Q: What surface of the target does this binder cover?

A: A mostly helical face of a phage gp6-like head-tail connector protein from Lactobacillaceae, along with some adjoining loops. All structures and binding outcomes here are computed predictions, not laboratory measurements.

Q: The target sequence is: MAETQTDLQRLKNSLRVPDSITEDDAQLQNYLDAAKEYLSNTIDDQDRLSTERAKLVMFSIAELLYQNRGNQKVMKDFPYTLRVLINSLKY

The starting design, a 65-residue minibinder, is: NESPSSLAKKLKKYKSMKSELMSYPDDIIEQAIKNDPDATDEEISGARSFVMSMIKKMLRNVLNT

Co-folded model of the target and the binder:
């Protein structure tokens, strides 16, 4: 635990959510799972999904979902910055 | 109560990860410009800033382990 963080812990630190504040943990994990599923379906080379670049992209998608909770359509039309990041994993 | 050995290991991981992550912005942005010649300077600058922001967050996490 102390030498390896979970993706949820990493996302919470990125969002500046204290570890002791757990009310959103299930929702944040759902966002991570959605981001991972999207990338798994979008990126042909699955070996790339284990890289730190893939984690960068995954966390960026999860943060967008968090910022847009209550808007189900955000995954249909990603903003330019996320499209750039996602495309960087394709090639 | 972190030992000197544990701190040295954490700093090595930080330096290694920083070297890798800091190579990403130029590569990502170069690819974006090649793939989208219509992107505005504002869009490119925004994407670079966003990538840097996320890299800083990831590096902060290494020091918090």
């Amino acid at each position: 635990m102390a030498e390896t963080q979970t993706d949820l812990q990493r996302l919470k630190n990125s969002l500046r959510v204290p570890d002791s504040i757990t009310e959103d943990d299930a929702q944040l994990q759902n966002y991570l799972d959605a981001a991972k599923e999207y990338l798994s379906n979008t990126i042909d080379d699955q070996d790339r999904l284990s890289t730190e670049r893939a984690k960068l992209v995954m966390f960026s998608i999860a943060e967008l979902l968090y910022q847009n909770r209550g808007n189900q359509k955000v995954m249909k039309d990603f903003p330019y910055t996320l499209r750039v990041l996602i495309n960087s994993l394709k090639y | 109560n972190e030992s000197p050995s544990s701190l040295a290991k954490k700093l090595k991981k930080y330096k290694s990860m920083k070297s890798e992550l800091m190579s990403y912005p130029d590569d990502i942005i170069e690819q974006a410009i090649k793939n989208d010649p219509d992107a505005t300077d504002e869009e490119i600058s925004g994407a670079r800033s966003f990538v840097m922001s996320m890299i800083k967050k990831m590096l902060r996490n290494v020091l918090n382990t």

Each round edits the binder and is compared with the current lead. Round 1 is Y24→E + N61→I. Y24, in helix 1, lies against target R53 and hydrogen-bonds to its backbone. N61, in helix 2, hydrogen-bonds to target N13 and the R10 backbone. Would the pair strengthen the binder's grip?

A: No, the predicted grip is far weaker. The variant has no reliable placement on the target. Losing polar contacts at separate sites may be the cause, but neither edit can be blamed alone.

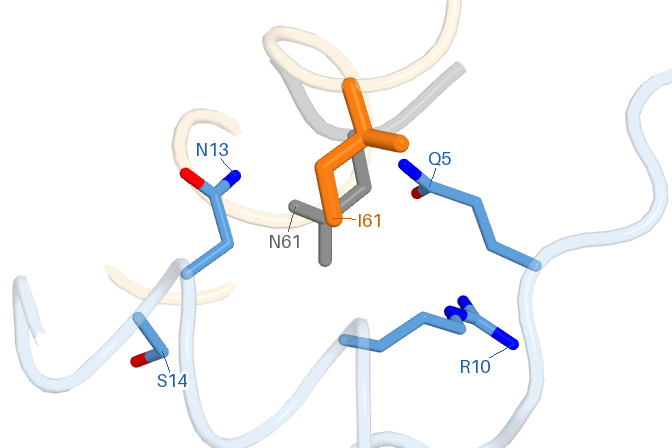
N61→I near target Q5, R10, N13 and S14, with the old side chain gray, the new one orange and target residues blue. Here and below, any dashes link polar atoms that lie close in one sampled model; a bond that most other predictions lack is treated as absent in the text.

Q: Round 2 is E20→H, in helix 1, where E20 only grazes target E52. I claim the variant and the current lead bind about equally. True or false?

A: False; the variant is predicted to bind worse. H20 finds no lasting partner, and small contact shifts elsewhere do not clearly explain the drop.

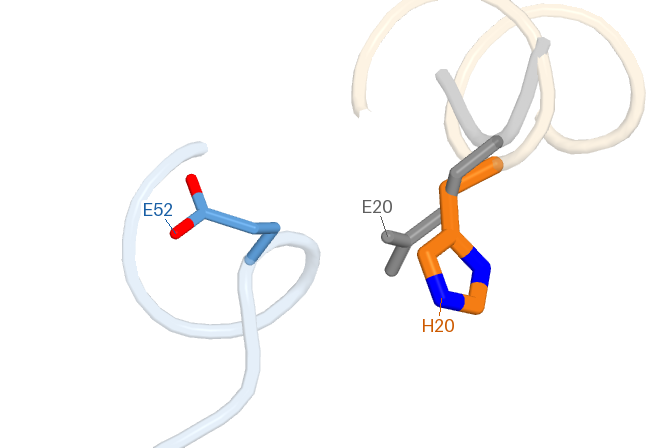
E20→H beside target E52.

Q: Round 3 is V51→L, in helix 2, where V51 rests on target L85. By your best estimate, does it strengthen, weaken or preserve binding?

A: Strengthens, by this estimate, and the edit is carried forward. L51 still meets L85, while binder Y24, A47 and F50 gain contact with target L56, Y80 and L64 respectively. A few contacts go, including Y24's hydrogen bond. The larger leucine probably fills this hydrophobic patch better.

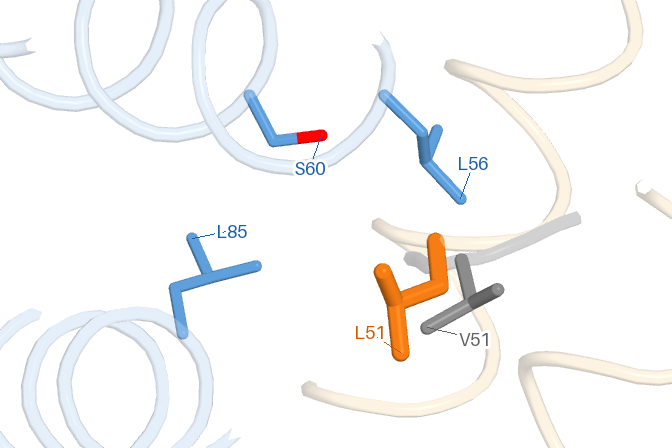
V51→L among target L56, S60 and L85.

Q: Round 4 is N35→E. N35, in helix 1, just brushes target N87. Would glutamate tighten the grip?

A: No, modelled binding stays roughly where it is, so N35 remains. E35 hydrogen-bonds to target N87, and binder Q31 to that residue's backbone. Such bonds may gain little over those the same groups make with water.

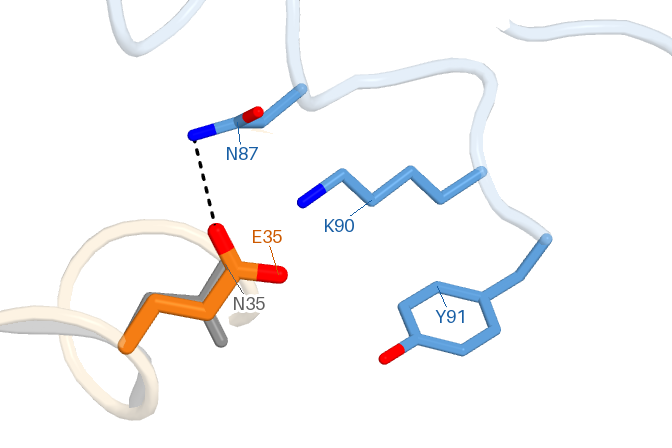
N35→E near target N87, K90 and Y91.

Q: Round 5 is F50→L. F50, in helix 2, nestles against target S60, E63, L64 and T81. The variant binds about as well as the current lead: true or false?

A: False; its predicted binding is far worse. Of those partners, L50 keeps only T81. Leucine is hydrophobic too, but apparently cannot span the site as the broad aromatic ring does.

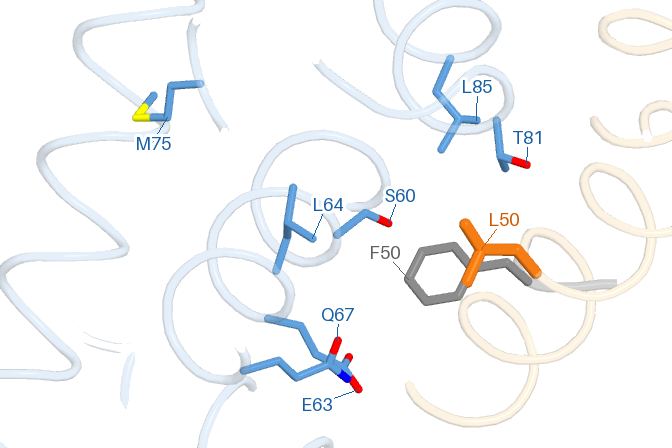
F50→L amid target S60, E63, L64 and T81.

Q: Round 6 is M54→Q, in helix 2, where M54 lies across target F59, S60 and E63. Do you expect stronger, weaker or preserved binding?

A: Preserved, by this estimate, and the current lead keeps M54. Q54 hydrogen-bonds to target S60 and E63, while binder A39 and A47 lose target Y80. In this setting, the new polar bonds may offset the lost packing.

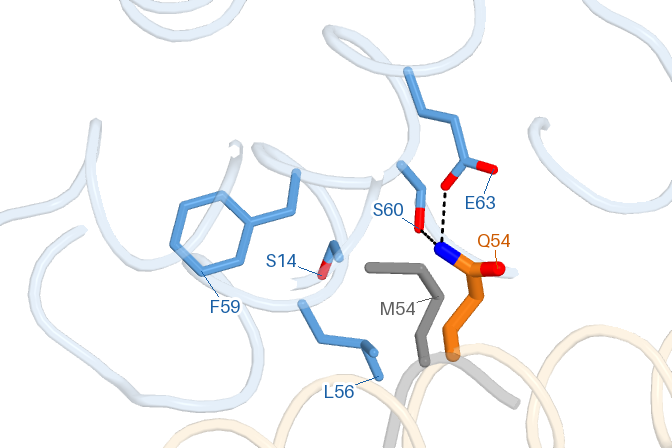
M54→Q near target F59, S60 and E63.

Q: Round 7 is E20→F, again replacing the glutamate that skims target E52. Would it strengthen the hold?

A: No, the computed hold is much weaker, with no dependable bound arrangement. Together with the histidine result, this suggests that a bulky ring fits poorly beside target E52 and R53.

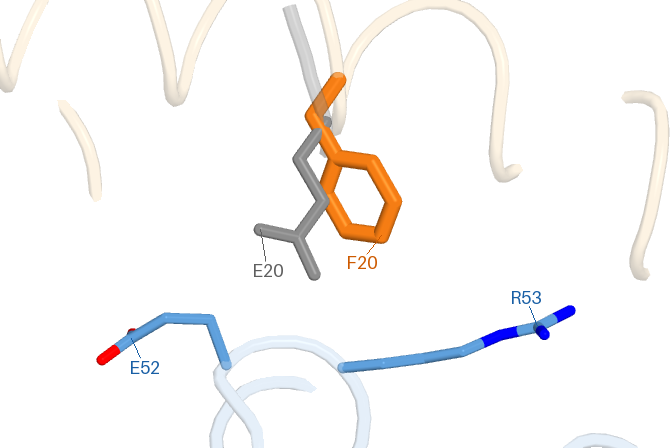
E20→F beside target E52 and R53.

Q: Round 8 is F50→I, replacing the ring that touches target S60, E63, L64 and T81. Suppose I say binding is about equal to the current lead's. True or false?

A: False; the variant is predicted to bind far worse. I50 reaches only S60 and L64, and binder A39 and A47 lose their packing on the target's Y80 and T81 patch. Like leucine, isoleucine seems to cover just part of the ring's site.

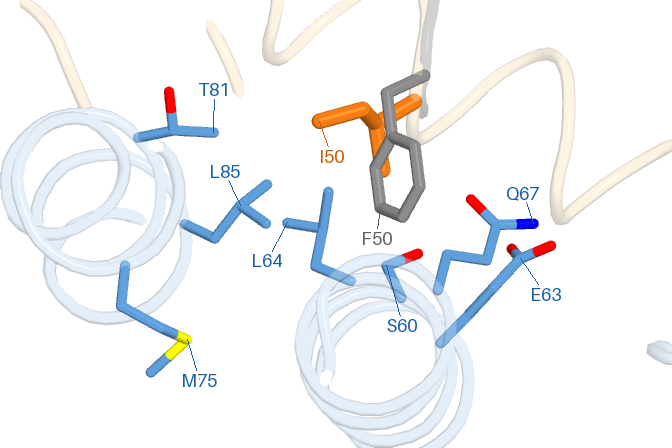
F50→I amid target S60, E63, L64 and T81.

Q: Round 9 is K57→L. K57, in helix 2, leans on target S14 and forms a salt bridge with target E63. What is your estimate: stronger, weaker or unchanged?

A: Far weaker, by this estimate, and the binder settles into no trustworthy position. Leucine cannot pair with the negative charge of E63, so the missing salt bridge is a likely cause.

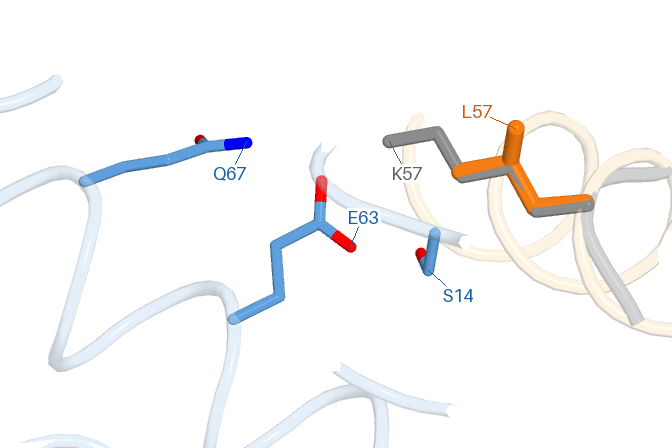
K57→L near target S14, E63 and Q67.

Q: Round 10 is N35→Q + A39→F. N35 hardly reaches target N87, and A39, in the loop between the helices, sits on target Y80. Would these strengthen the grip?

A: No, they weaken the predicted grip. Q35 lies against target N87 and K90, and F39 against target Y80 and V84, but binder A47 loses target Y80 and T81. The added bulk may prop helix 2 away, though the two edits' effects cannot be separated.

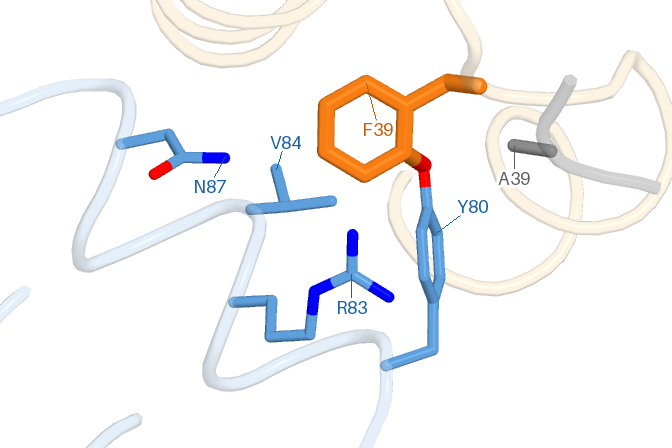
A39→F near target Y80, R83, V84 and N87.

Q: Round 11 is D27→E, in helix 1. D27 pairs with target R53 in the starting design but has no stable contact in the current lead. I claim about equal binding. True or false?

A: False; the variant is predicted to bind better, and E27 joins L51 in the current lead. E27 forms a salt bridge with target R53, and binder E20 now hydrogen-bonds to target E52 and R53. The charge is unchanged, so the extra methylene probably supplies useful reach.

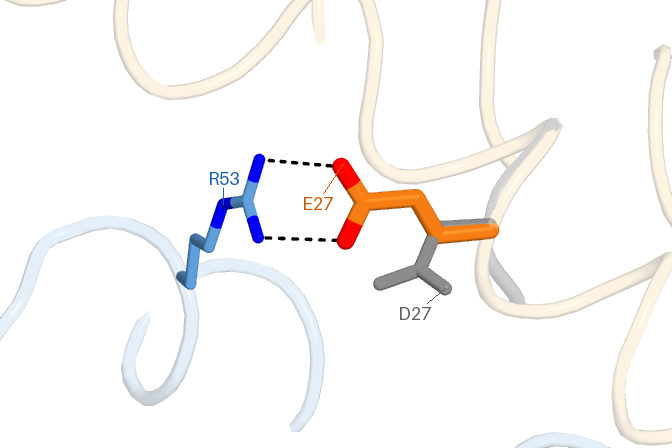
D27→E beside target R53.

Q: Round 12 is A32→L + F50→M. A32, in helix 1, touches target V84, and F50 now contacts target S60, L64 and T81. Does the pair strengthen, weaken or preserve binding?

A: Weakens it greatly, by this estimate. L32 still touches V84, but M50 retains only S60, and binder E20 loses hydrogen bonds. Removing the ring is a plausible cause given the other edits at 50, although L32 may contribute.

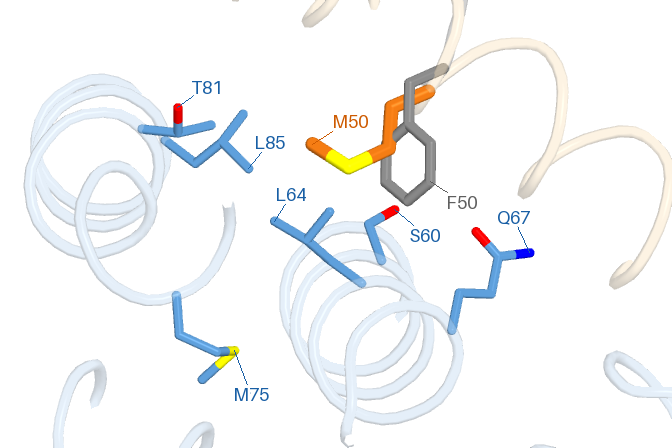
F50→M amid target S60, L64 and T81.

Q: Round 13 is E43→Q, in helix 2, where E43 rests against target Y80. Would the neutral amide improve the grip?

A: No, the modelled grip weakens. Q43 keeps Y80 and adds a hydrogen bond to target D77, yet binder E20 loses contacts with target E52 and R53. That distant loss, or the missing negative charge, may outweigh the local gain.

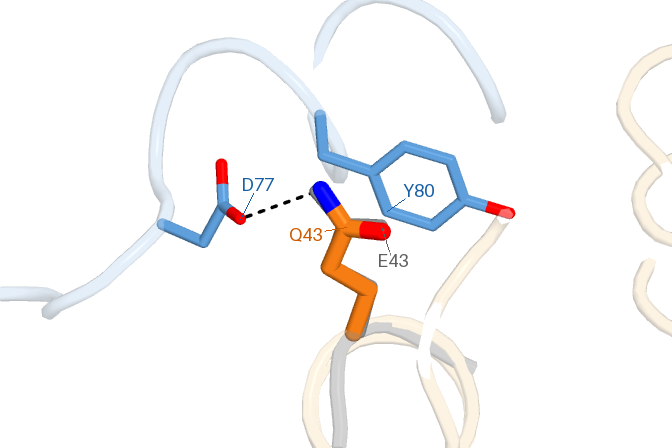
E43→Q beside target D77 and Y80.

Q: Round 14 is E20→N. E20 now lies against target E52 and R53 and hydrogen-bonds to both their backbones, while its own backbone bonds to R53. The variant and the current lead bind about equally: true or false?

A: True, about equally in the prediction, so E20 stays. N20 keeps only the bond from its own backbone to R53. The glutamate side chain's bonds therefore seem dispensable when the replacement is small and polar.

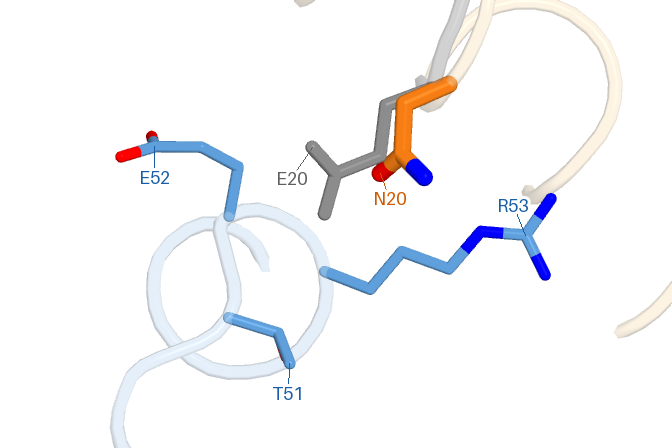
E20→N near target T51, E52 and R53.

Q: Round 15 is N35→D + E43→D. N35 now makes glancing contact with target Y91, and E43 rests on target Y80. Is your best estimate stronger, weaker or preserved binding?

A: Stronger, by this estimate, and both edits are carried forward. D35 hydrogen-bonds to Y91, D43 stays on Y80, and binder I44 joins it there. The short acidic side chains may let this end sit more snugly, but neither edit earns the credit alone.

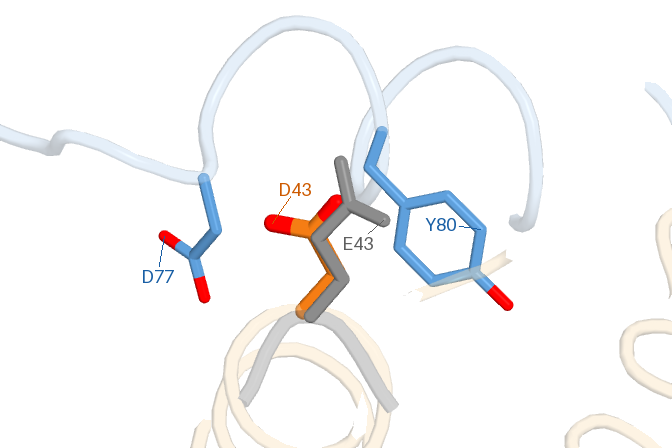
E43→D beside target D77 and Y80.

Q: Round 16 is E20→D + A47→K. E20 hydrogen-bonds to target E52 and R53, and A47, in helix 2, tucks against target Y80 and T81. Would these strengthen the hold?

A: No, the predicted hold is far weaker, and no credible docked position emerges. A long, charged lysine probably cannot fit where alanine sits, though shortening residue 20 may also matter.

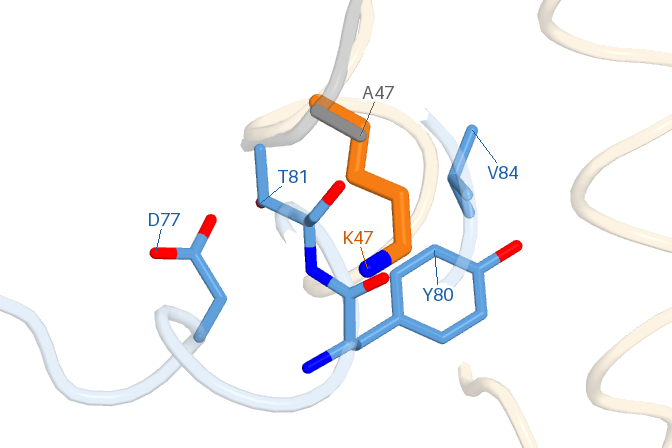
A47→K, with the variant overlaid on the earlier design's pose, near target D77, Y80, T81 and V84.

Q: Round 17 is M54→Q again, now with E27, D35 and D43 in the binder. M54 still lies across target F59, S60 and E63. I claim about equal binding. True or false?

A: False; this time predicted binding is far worse. Q54 makes the same hydrogen bonds to S60 and E63, but binder E20 loses its bonds to target E52 and R53, which the lead in round 6 lacks anyway. The edit may disturb how this later design sits. Since E20→N sheds some of those bonds harmlessly, the contacts explain the drop only partly.

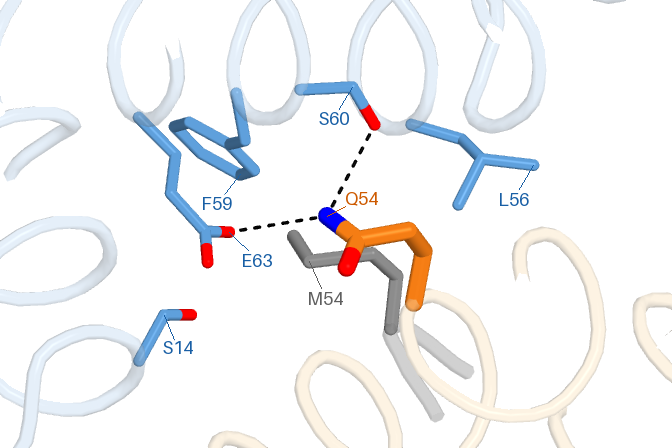
M54→Q near target F59, S60 and E63.

Q: Which design ranks highest overall?

A: The round 15 variant, carrying D27→E + N35→D + E43→D + V51→L. It is predicted to bind far better than the start, with a confidently modelled interface.

Its sequence is: NESPSSLAKKLKKYKSMKSELMSYPDEIIEQAIKDDPDATDEDISGARSFLMSMIKKMLRNVLNT

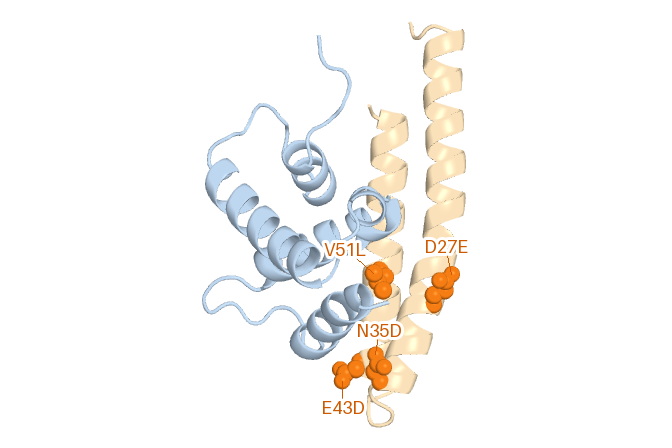
The whole final complex, with the target pale blue, the binder pale orange and side chains that differ from the start as orange spheres.

Q: So what does this target want from a binder?

A: The predictions favor a hydrophobic center on binder helix 2: aromatic F50 spanning target S60, L64 and T81, leucine at 51 against target L56 and L85, and methionine at 54 over target F59. Small A47 appears to suit the close approach to target Y80 and T81.

Around that center, they favor charges with suitable reach: binder K57 for target E63, and binder E27 for target R53. Binder D35 and D43 are favored as a pair, beside target Y91 and Y80, and binder position 20 accepts glutamate or asparagine.

They disfavor replacing the binder's ring at 50 with an aliphatic side chain, putting rings at 20, swapping K57 for leucine and using glutamine at 43. Bulk at 39 or 47 is suspect, though seen only in paired edits. An added hydrogen bond need not improve predicted binding, and an edit tolerated in one design, such as M54→Q, can be costly in a close relative.